# Designing a minibinder against a DUF1667 protein

The target is a DUF1667 domain-containing protein from Lentisphaerota, and the sequence here may be just one domain of it.

Target sequence: MKKALVCISCPMGCCLEAEISEQGEFLGLSGNHCARGAAYARQECLSPTRMVTALLPVPGIVTPLSVRTDKPLPKAQIFPCLEYLKTVKPSLPVRIGDIIVPDILNSGVNIIATRNLPSD

The site runs along the target's T53–L55 strand. Loop residues V62 and P64 lie toward one end, while R50, M51 and a helix carrying K75, I78, F79 and L82 lie toward the other.

The starting binder has 90 residues and meets this site mainly through helices 1 and 2 and the loop between them.

Starting sequence: DRHKNKEIIKLILELFIAIQKRFVEKDKDEDEMEEFVDDILDFIDLVFDGKYKELKKSLIKMEKKLEKLGILNKEIIKLIKKIIKLVENN

The two are predicted to dock like this:
């Protein structure tokens, strides 16, 4: 599969295209102007990401709030994300799409509600 | 009994956490995890509605799905058995 990247390793800001096997192996790269771009692309492509879905307890009720990430989160951050979510206490009312946690763990990923929970 | 329903729901949420841990460990797809989130929410609704027979049947079906996905473990089995035991004793 093909993955587009912008290199941040140098001021040139090269637009890169990496090829990844279905097993997650780095197969190749185009568009780089230096070895730093190639190293950057390999590291970024081998950092798998996943959507995350979770249930958050809501103070005062027994029904949990279902949430998910709004885009894939780096796999290494999933367990830290789940640990952080244990401390989150959503306020009612909640509507689908509400941002429950913005920019979780400085990831650029938001945690959003996937169900409505009315006010008590 | 209202305190027994609260204990059943507590165990259901513990079950979700155990399942979620296994999904992450086994690198399973988020679409499959979303299905189990829906299942867990349905179980909680069944408890509120007093539909304990349906909850038991649904837990057994979920156990089979978890086994087919290769994420079933001893902790999950123990939690399912605990929930079924409380449901049968109500």
């Amino acid at each position: 599969m093909k993955k587009a990247l912008v290199c941040i390793s140098c001021p040139m800001g090269c637009c890169l295209e990496a090829e990844i096997s279905e097993q997650g192996e780095f197969l190749g790269l185009s568009g780089n102007h230096c070895a730093r771009g190639a190293a950057y692309a390999r590291q970024e492509c081998l950092s798998p990401t996943r959507m995350v879905t979770a249930l958050l307890p809501v103070p005062g009720i027994v029904t949990p709030l279902s949430v998910r990430t709004d885009k894939p989160l780096p796999k290494a951050q999933i367990f830290p994300c789940l640990e952080y979510l244990k401390t989150v206490k959503p306020s009612l009312p909640v509507r689908i799409g509400d941002i429950i946690v913005p920019d979780i763990l400085n990831s650029g990923v938001n945690i959003i509600a996937t169900r409505n929970l009315p006010s008590d | 009994d209202r305190h027994k329903n609260k204990e059943i729901i507590k165990l259901i949420l513990e079950l979700f956490i155990a399942i979620q841990k296994r999904f992450v460990e086994k690198d399973k797809d988020e679409d499959e995890m979303e299905e189990f989130v829906d299942d867990i929410l349905d179980f909680i609704d069944l408890v509120f509605d007093g539909k304990y027979k349906e909850l038991k049947k649904s837990l057994i079906k979920m156990e089979k799905k978890l086994e087919k996905l290769g994420i079933l473990n001893k902790e999950i089995i123990k939690l399912i058995k605990k929930i079924i035991k409380l449901v049968e004793n109500n």

All structures here are computed, and each verdict on binding is a prediction, not a measurement. Every step mutates the incumbent, meaning the best binder so far, and is compared with it.

## The helical faces

The first step is V24->E in helix 1, and predicted binding is reduced. Valine rests against target I78 and F79, whereas with glutamate the model cannot place the binder reliably. Burying a charge against that greasy patch is the likely cost.

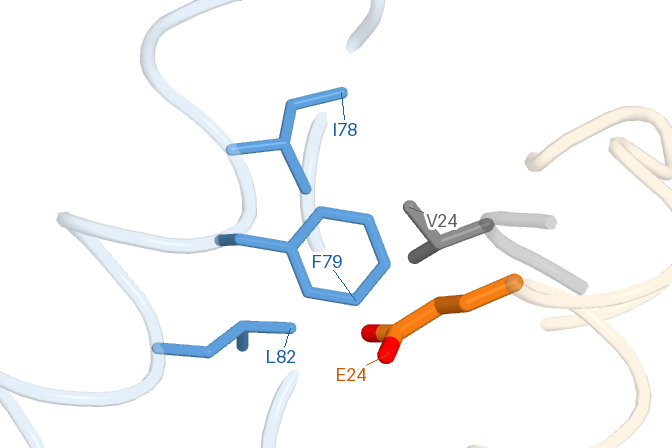
V24->E near target I78, F79 and L82, with the old side chain gray, the new one orange and target residues blue. The close-ups each come from a single predicted structure, whose polar contacts are dashed; the text counts only contacts that most of the models share.

With V37->A in helix 2, predicted binding is essentially unchanged. Alanine only grazes target T53 and L55, which valine covers, so that packing seems dispensable. The incumbent stays.

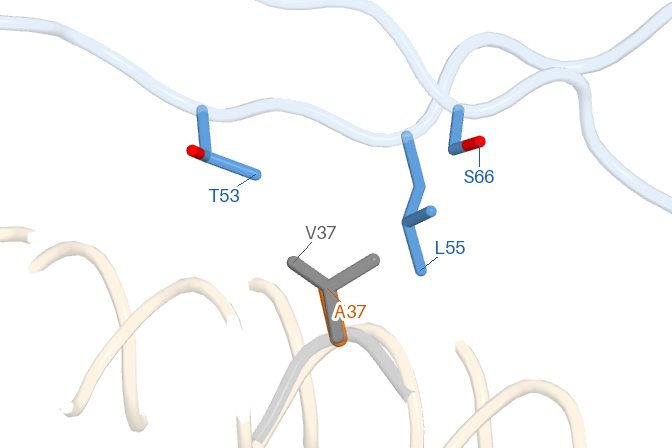
V37->A near target T53, L55 and S66.

Further along helix 2 comes F48->M, and predicted binding is improved. Both side chains lie against target V62. Flexible methionine may fit this small hydrophobic surface better than a rigid ring, and binder E30 also gains contact with target T53. M48 is carried forward.

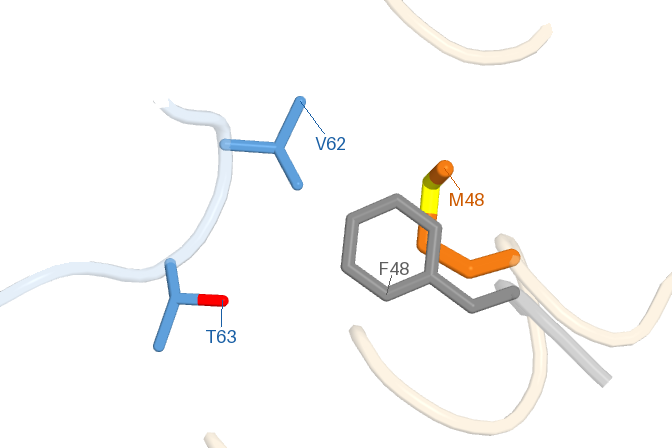
F48->M near target V62 and T63.

E14->K reverses a charge in helix 1 and leaves predicted binding about the same. Neither side chain keeps in touch with the target, which probably explains the indifference. E14 stays.

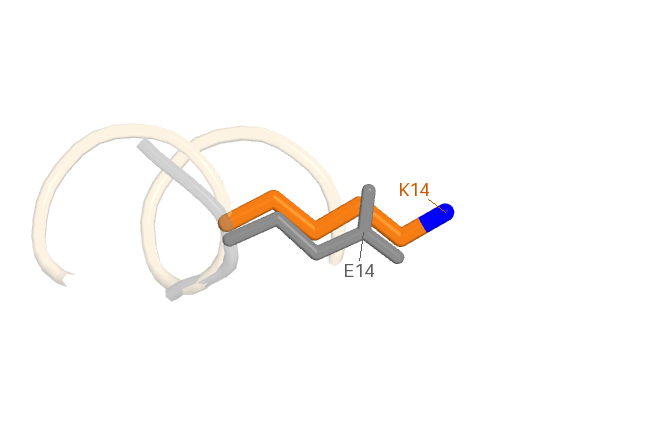
E14->K, with no target residue close enough to draw.

## The charged rim around R50

Pairing D27->N in the connecting loop with E34->S in helix 2 makes the design less likely to bind, by the model. D27 forms salt bridges with target R50 and K75, which neutral asparagine merely brushes. Serine gives up E34's contact with target T53 and its salt bridge to target R68. Lost charge pairing is a plausible cause, but this step cannot divide the blame.

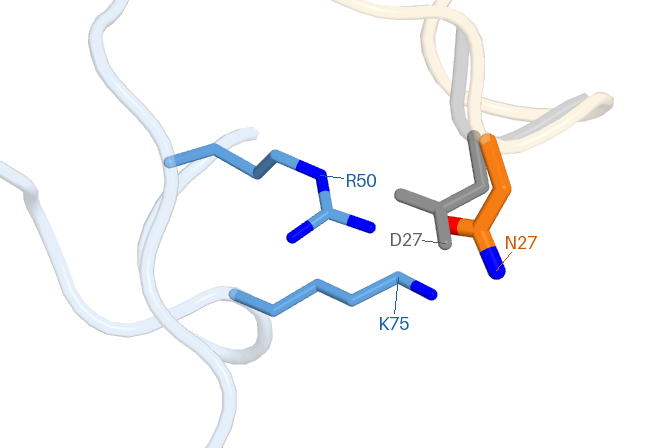
D27->N near target R50 and K75.

Next is M33->E in helix 2, for which predicted binding is reduced. Methionine has no lasting hold on the target, while glutamate forms a salt bridge with target R50. However, binder D27 loses its own bridge to that arginine, and binder E30 loses a hydrogen bond to the target T53 backbone. The new acid seems to displace existing interactions.

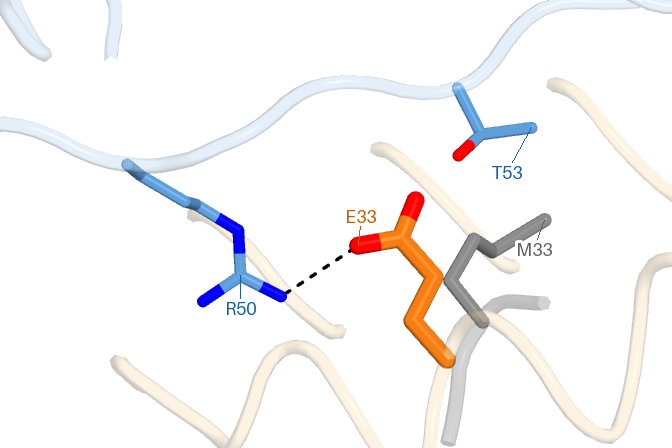
M33->E near target R50 and T53.

## Helix 1 and the start of helix 2

F16->M and V24->I go into helix 1 together, and predicted binding is sharply reduced. Methionine still meets target A54 and L55, as phenylalanine does. Isoleucine keeps valine's contacts with target I78 and F79 and adds target K75, including a backbone hydrogen bond. Binder E30 and E34 stop packing against target T53, but these shifts do not identify which mutation is responsible.

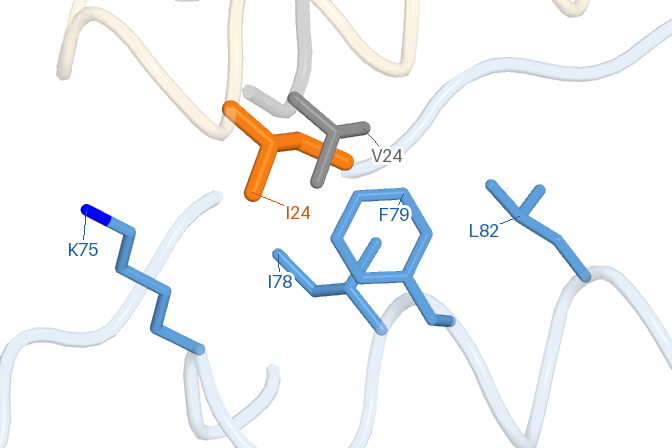
V24->I near target K75, I78, F79 and L82.

Combining I9->A in helix 1 with E30->P in helix 2 leaves predicted binding roughly unchanged. Alanine hardly reaches target V62, where isoleucine sits. Proline just skims target M51, giving up glutamate's packing along M51–T53 and its hydrogen bonds to T53. Binder L13 gains target L55 and P57, which may compensate. Neither mutation is kept.

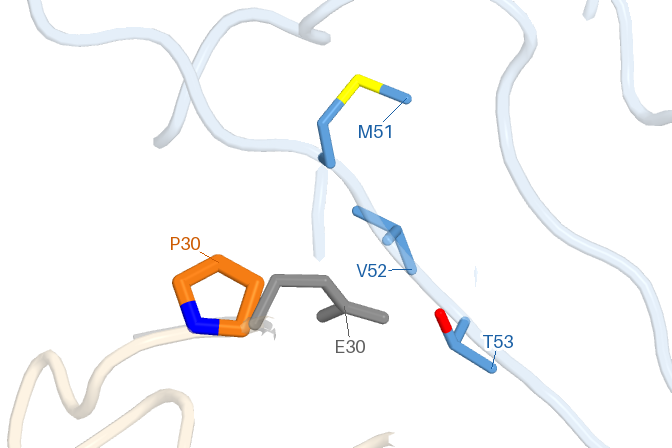
E30->P near target M51, V52 and T53.

With L13->W and Q20->V, both in helix 1, the design is far less likely to bind, by the model. In the incumbent, L13 leans on target P64, while Q20 hydrogen-bonds to the target T53 backbone and touches target L82. The mutant has no dependable docked arrangement. Tryptophan may be too bulky, and valine's side chain cannot make that hydrogen bond, so either or both could be at fault.

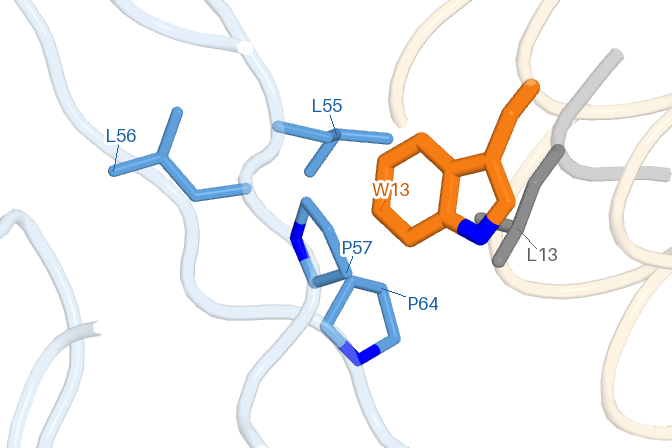
L13->W near target L55, L56, P57 and P64.

For E25->I in helix 1, predicted binding is about level. Isoleucine settles against target F79, which glutamate scarcely reaches. The chemistry suits an aromatic neighbour, but extra contact at this edge apparently adds little, and E25 stays.

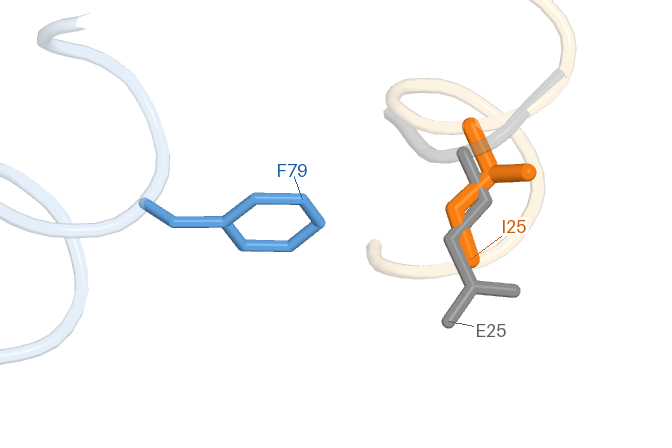
E25->I beside target F79.

## The margins of the interface

F23->V shrinks a helix 1 side chain, and predicted binding is improved. Neither residue consistently contacts the target. Elsewhere, binder M33 gains target T53 and binder L41 loses target L55. The helices may be settling differently, though the contacts give no clear explanation. V23 joins the incumbent.

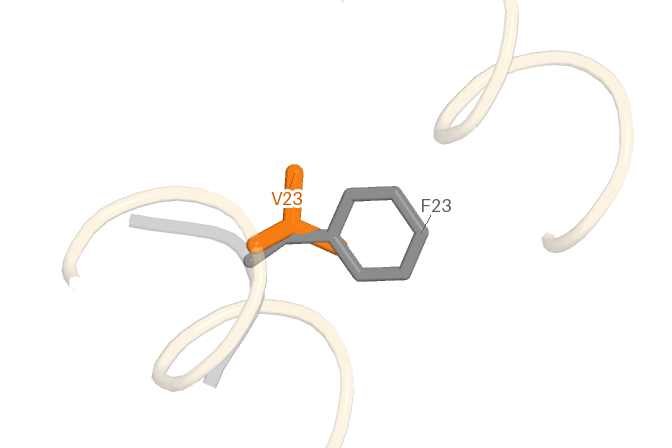
F23->V, with no target residue close enough to draw.

D1->N at the N terminus and K28->L in the connecting loop together make the design more likely to bind, by the model. Neither position engages the target before or after. Binder L41 regains target L55, and binder M33 leaves target T53. Removing a positive charge from the loop facing target R50 and K75 might help, but neither mutation is tested alone. Both are carried forward.

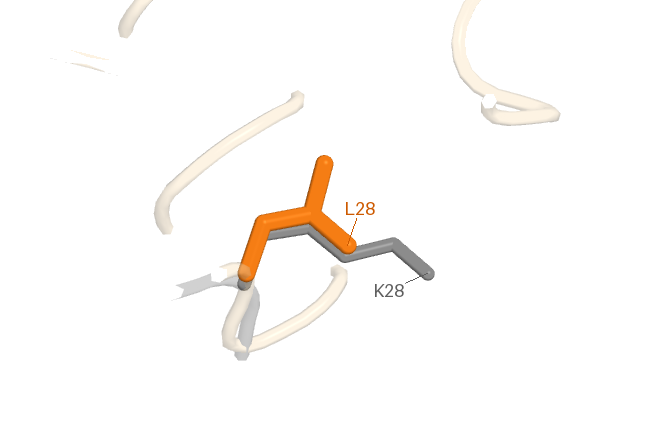
K28->L, with no target residue close enough to draw.

## The central strand and the connecting loop

V37->A returns in helix 2 of the new incumbent, with predicted binding effectively unchanged. This time alanine keeps valine's contact with target L55, while binder E30 trades its hydrogen bond to target T53 for one to the target M51 backbone. Either small hydrophobic residue seems adequate, and valine stays.

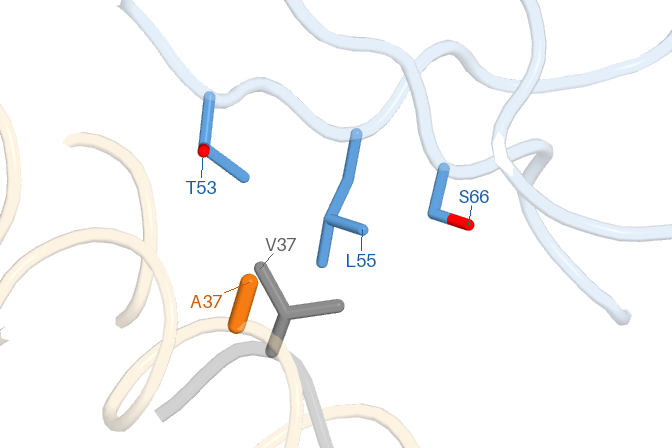
V37->A near target T53, L55 and S66.

When F16->M is made alone in helix 1, predicted binding is greatly reduced. Phenylalanine spans target A54 and L55, but methionine here reaches only L55. Since the earlier pair suffers even with both contacts intact, the ring's broad, rigid shape probably matters more than simply touching A54. This mutation could account for that earlier drop, leaving the effect of V24->I unknown.

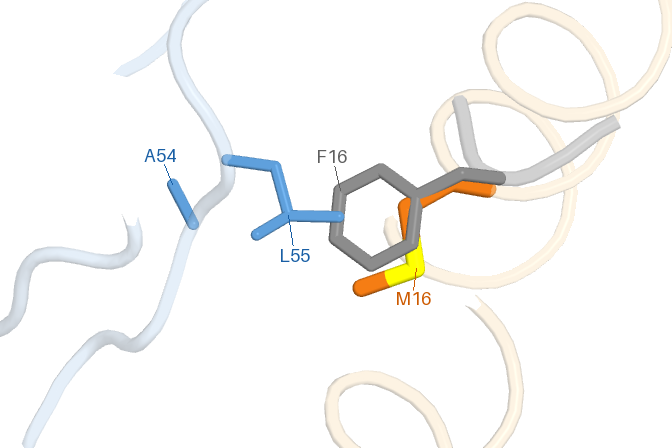
F16->M near target A54 and L55.

E30->P in helix 2 is now paired with I71->V in a distant loop, and predicted binding holds about steady. Proline retains contact with target M51 but loses the hydrogen bond to target T53, against which binder E34 and V37 now pack. Position 71 stays clear of the target with either residue. The incumbent stands.

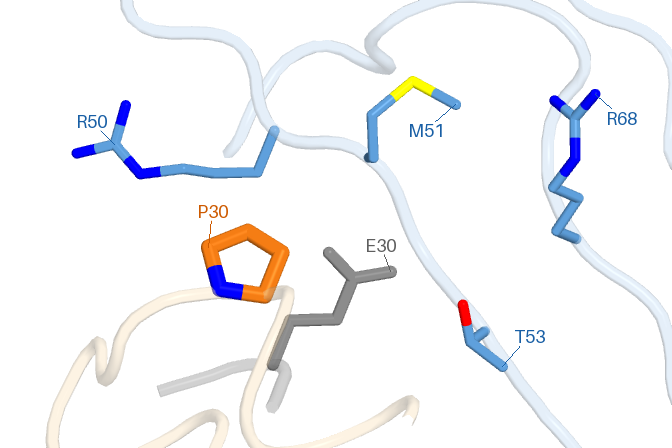
E30->P near target R50, M51, T53 and R68.

On its own, E30->P gives much the same predicted binding as the incumbent. Contact with target M51 persists, the hydrogen bond to target T53 goes, and binder M33 moves against that threonine. The bond appears expendable, and proline is often tolerated near the start of a helix. E30 remains.

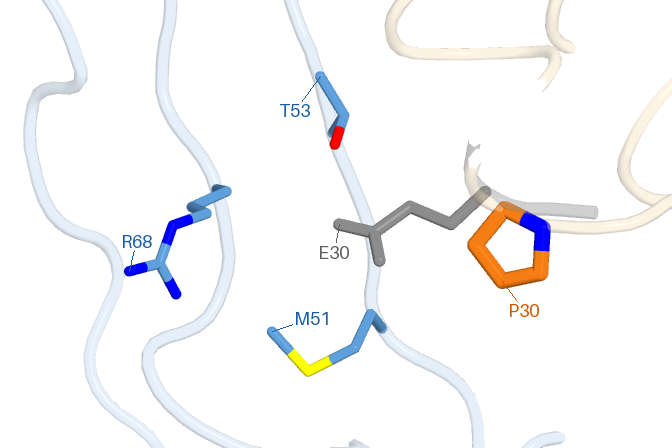
E30->P near target M51, T53 and R68.

With D27->Y in the connecting loop, predicted binding is reduced. Tyrosine lies against target P48, R50 and K75 and makes a backbone hydrogen bond to R50, but aspartate's salt bridges are gone. Together with the pair containing D27->N, this suggests that the basic rim values negative charge over added surface.

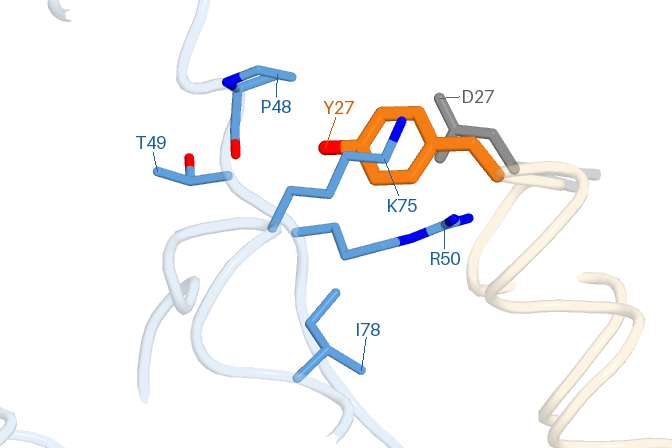
D27->Y near target P48, R50 and K75.

E30->P in helix 2 with N73->T in the distant loop leaves predicted binding practically unchanged. Proline makes only glancing contact with target M51 and drops the hydrogen bond to target T53, which binder E34 now touches. Position 73 is off the interface either way. Position 30 again looks permissive, and neither mutation is kept.

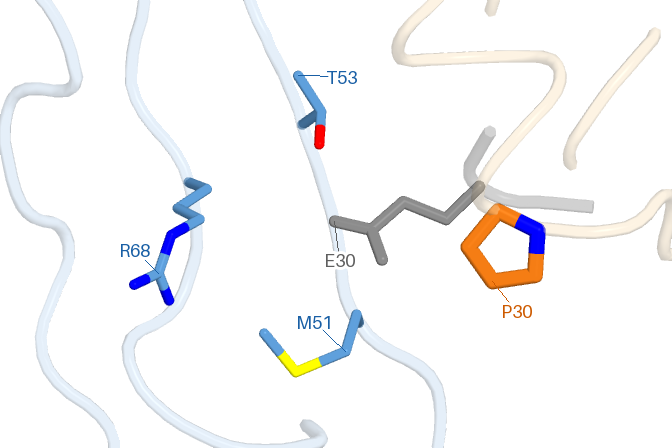
E30->P near target M51, T53 and R68.

## What this target wants

The best design carries D1->N, F23->V, K28->L and F48->M. Its predicted binding is greatly improved over the start, and the model places it confidently.

Final sequence: NRHKNKEIIKLILELFIAIQKRVVEKDLDEDEMEEFVDDILDFIDLVMDGKYKELKKSLIKMEKKLEKLGILNKEIIKLIKKIIKLVENN

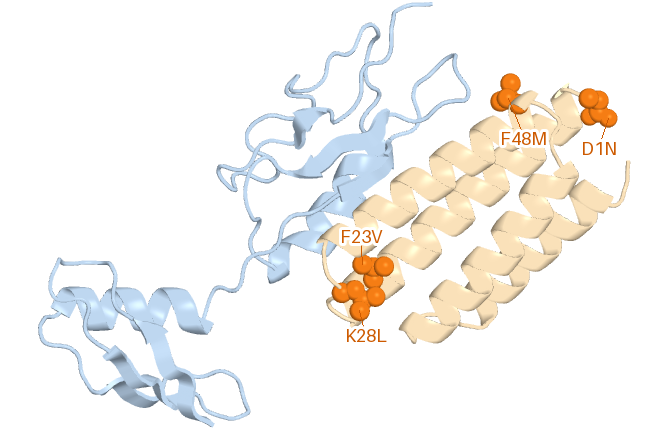
The final complex, with the target pale blue, the binder pale orange and side chains that differ from the start as orange spheres.

The predictions favor a hydrophobic face with an acidic anchor at its rim. The clearest preferences are binder F16 over target A54 and L55, a nonpolar residue such as V24 against target I78 and F79, and D27 between target R50 and K75. Keep binder L13 on target P64 and Q20 at the target T53 backbone, though they are tested only together. Binder I40, L41 and I44 extend the hydrophobic face over target L55 and P64 but are untested.

Against target V62, the model prefers methionine to phenylalanine at binder position 48. Away from direct contact, it favors valine at 23 and the N1/L28 pair. Binder positions 14, 25, 30 and 37 tolerate the substitutions tried.

Avoid removing the ring at 16, placing an acid at 24, neutralizing 27 or adding a competing acid at 33. In these predictions, a new contact is not worth much if it costs the interactions already anchoring the binder.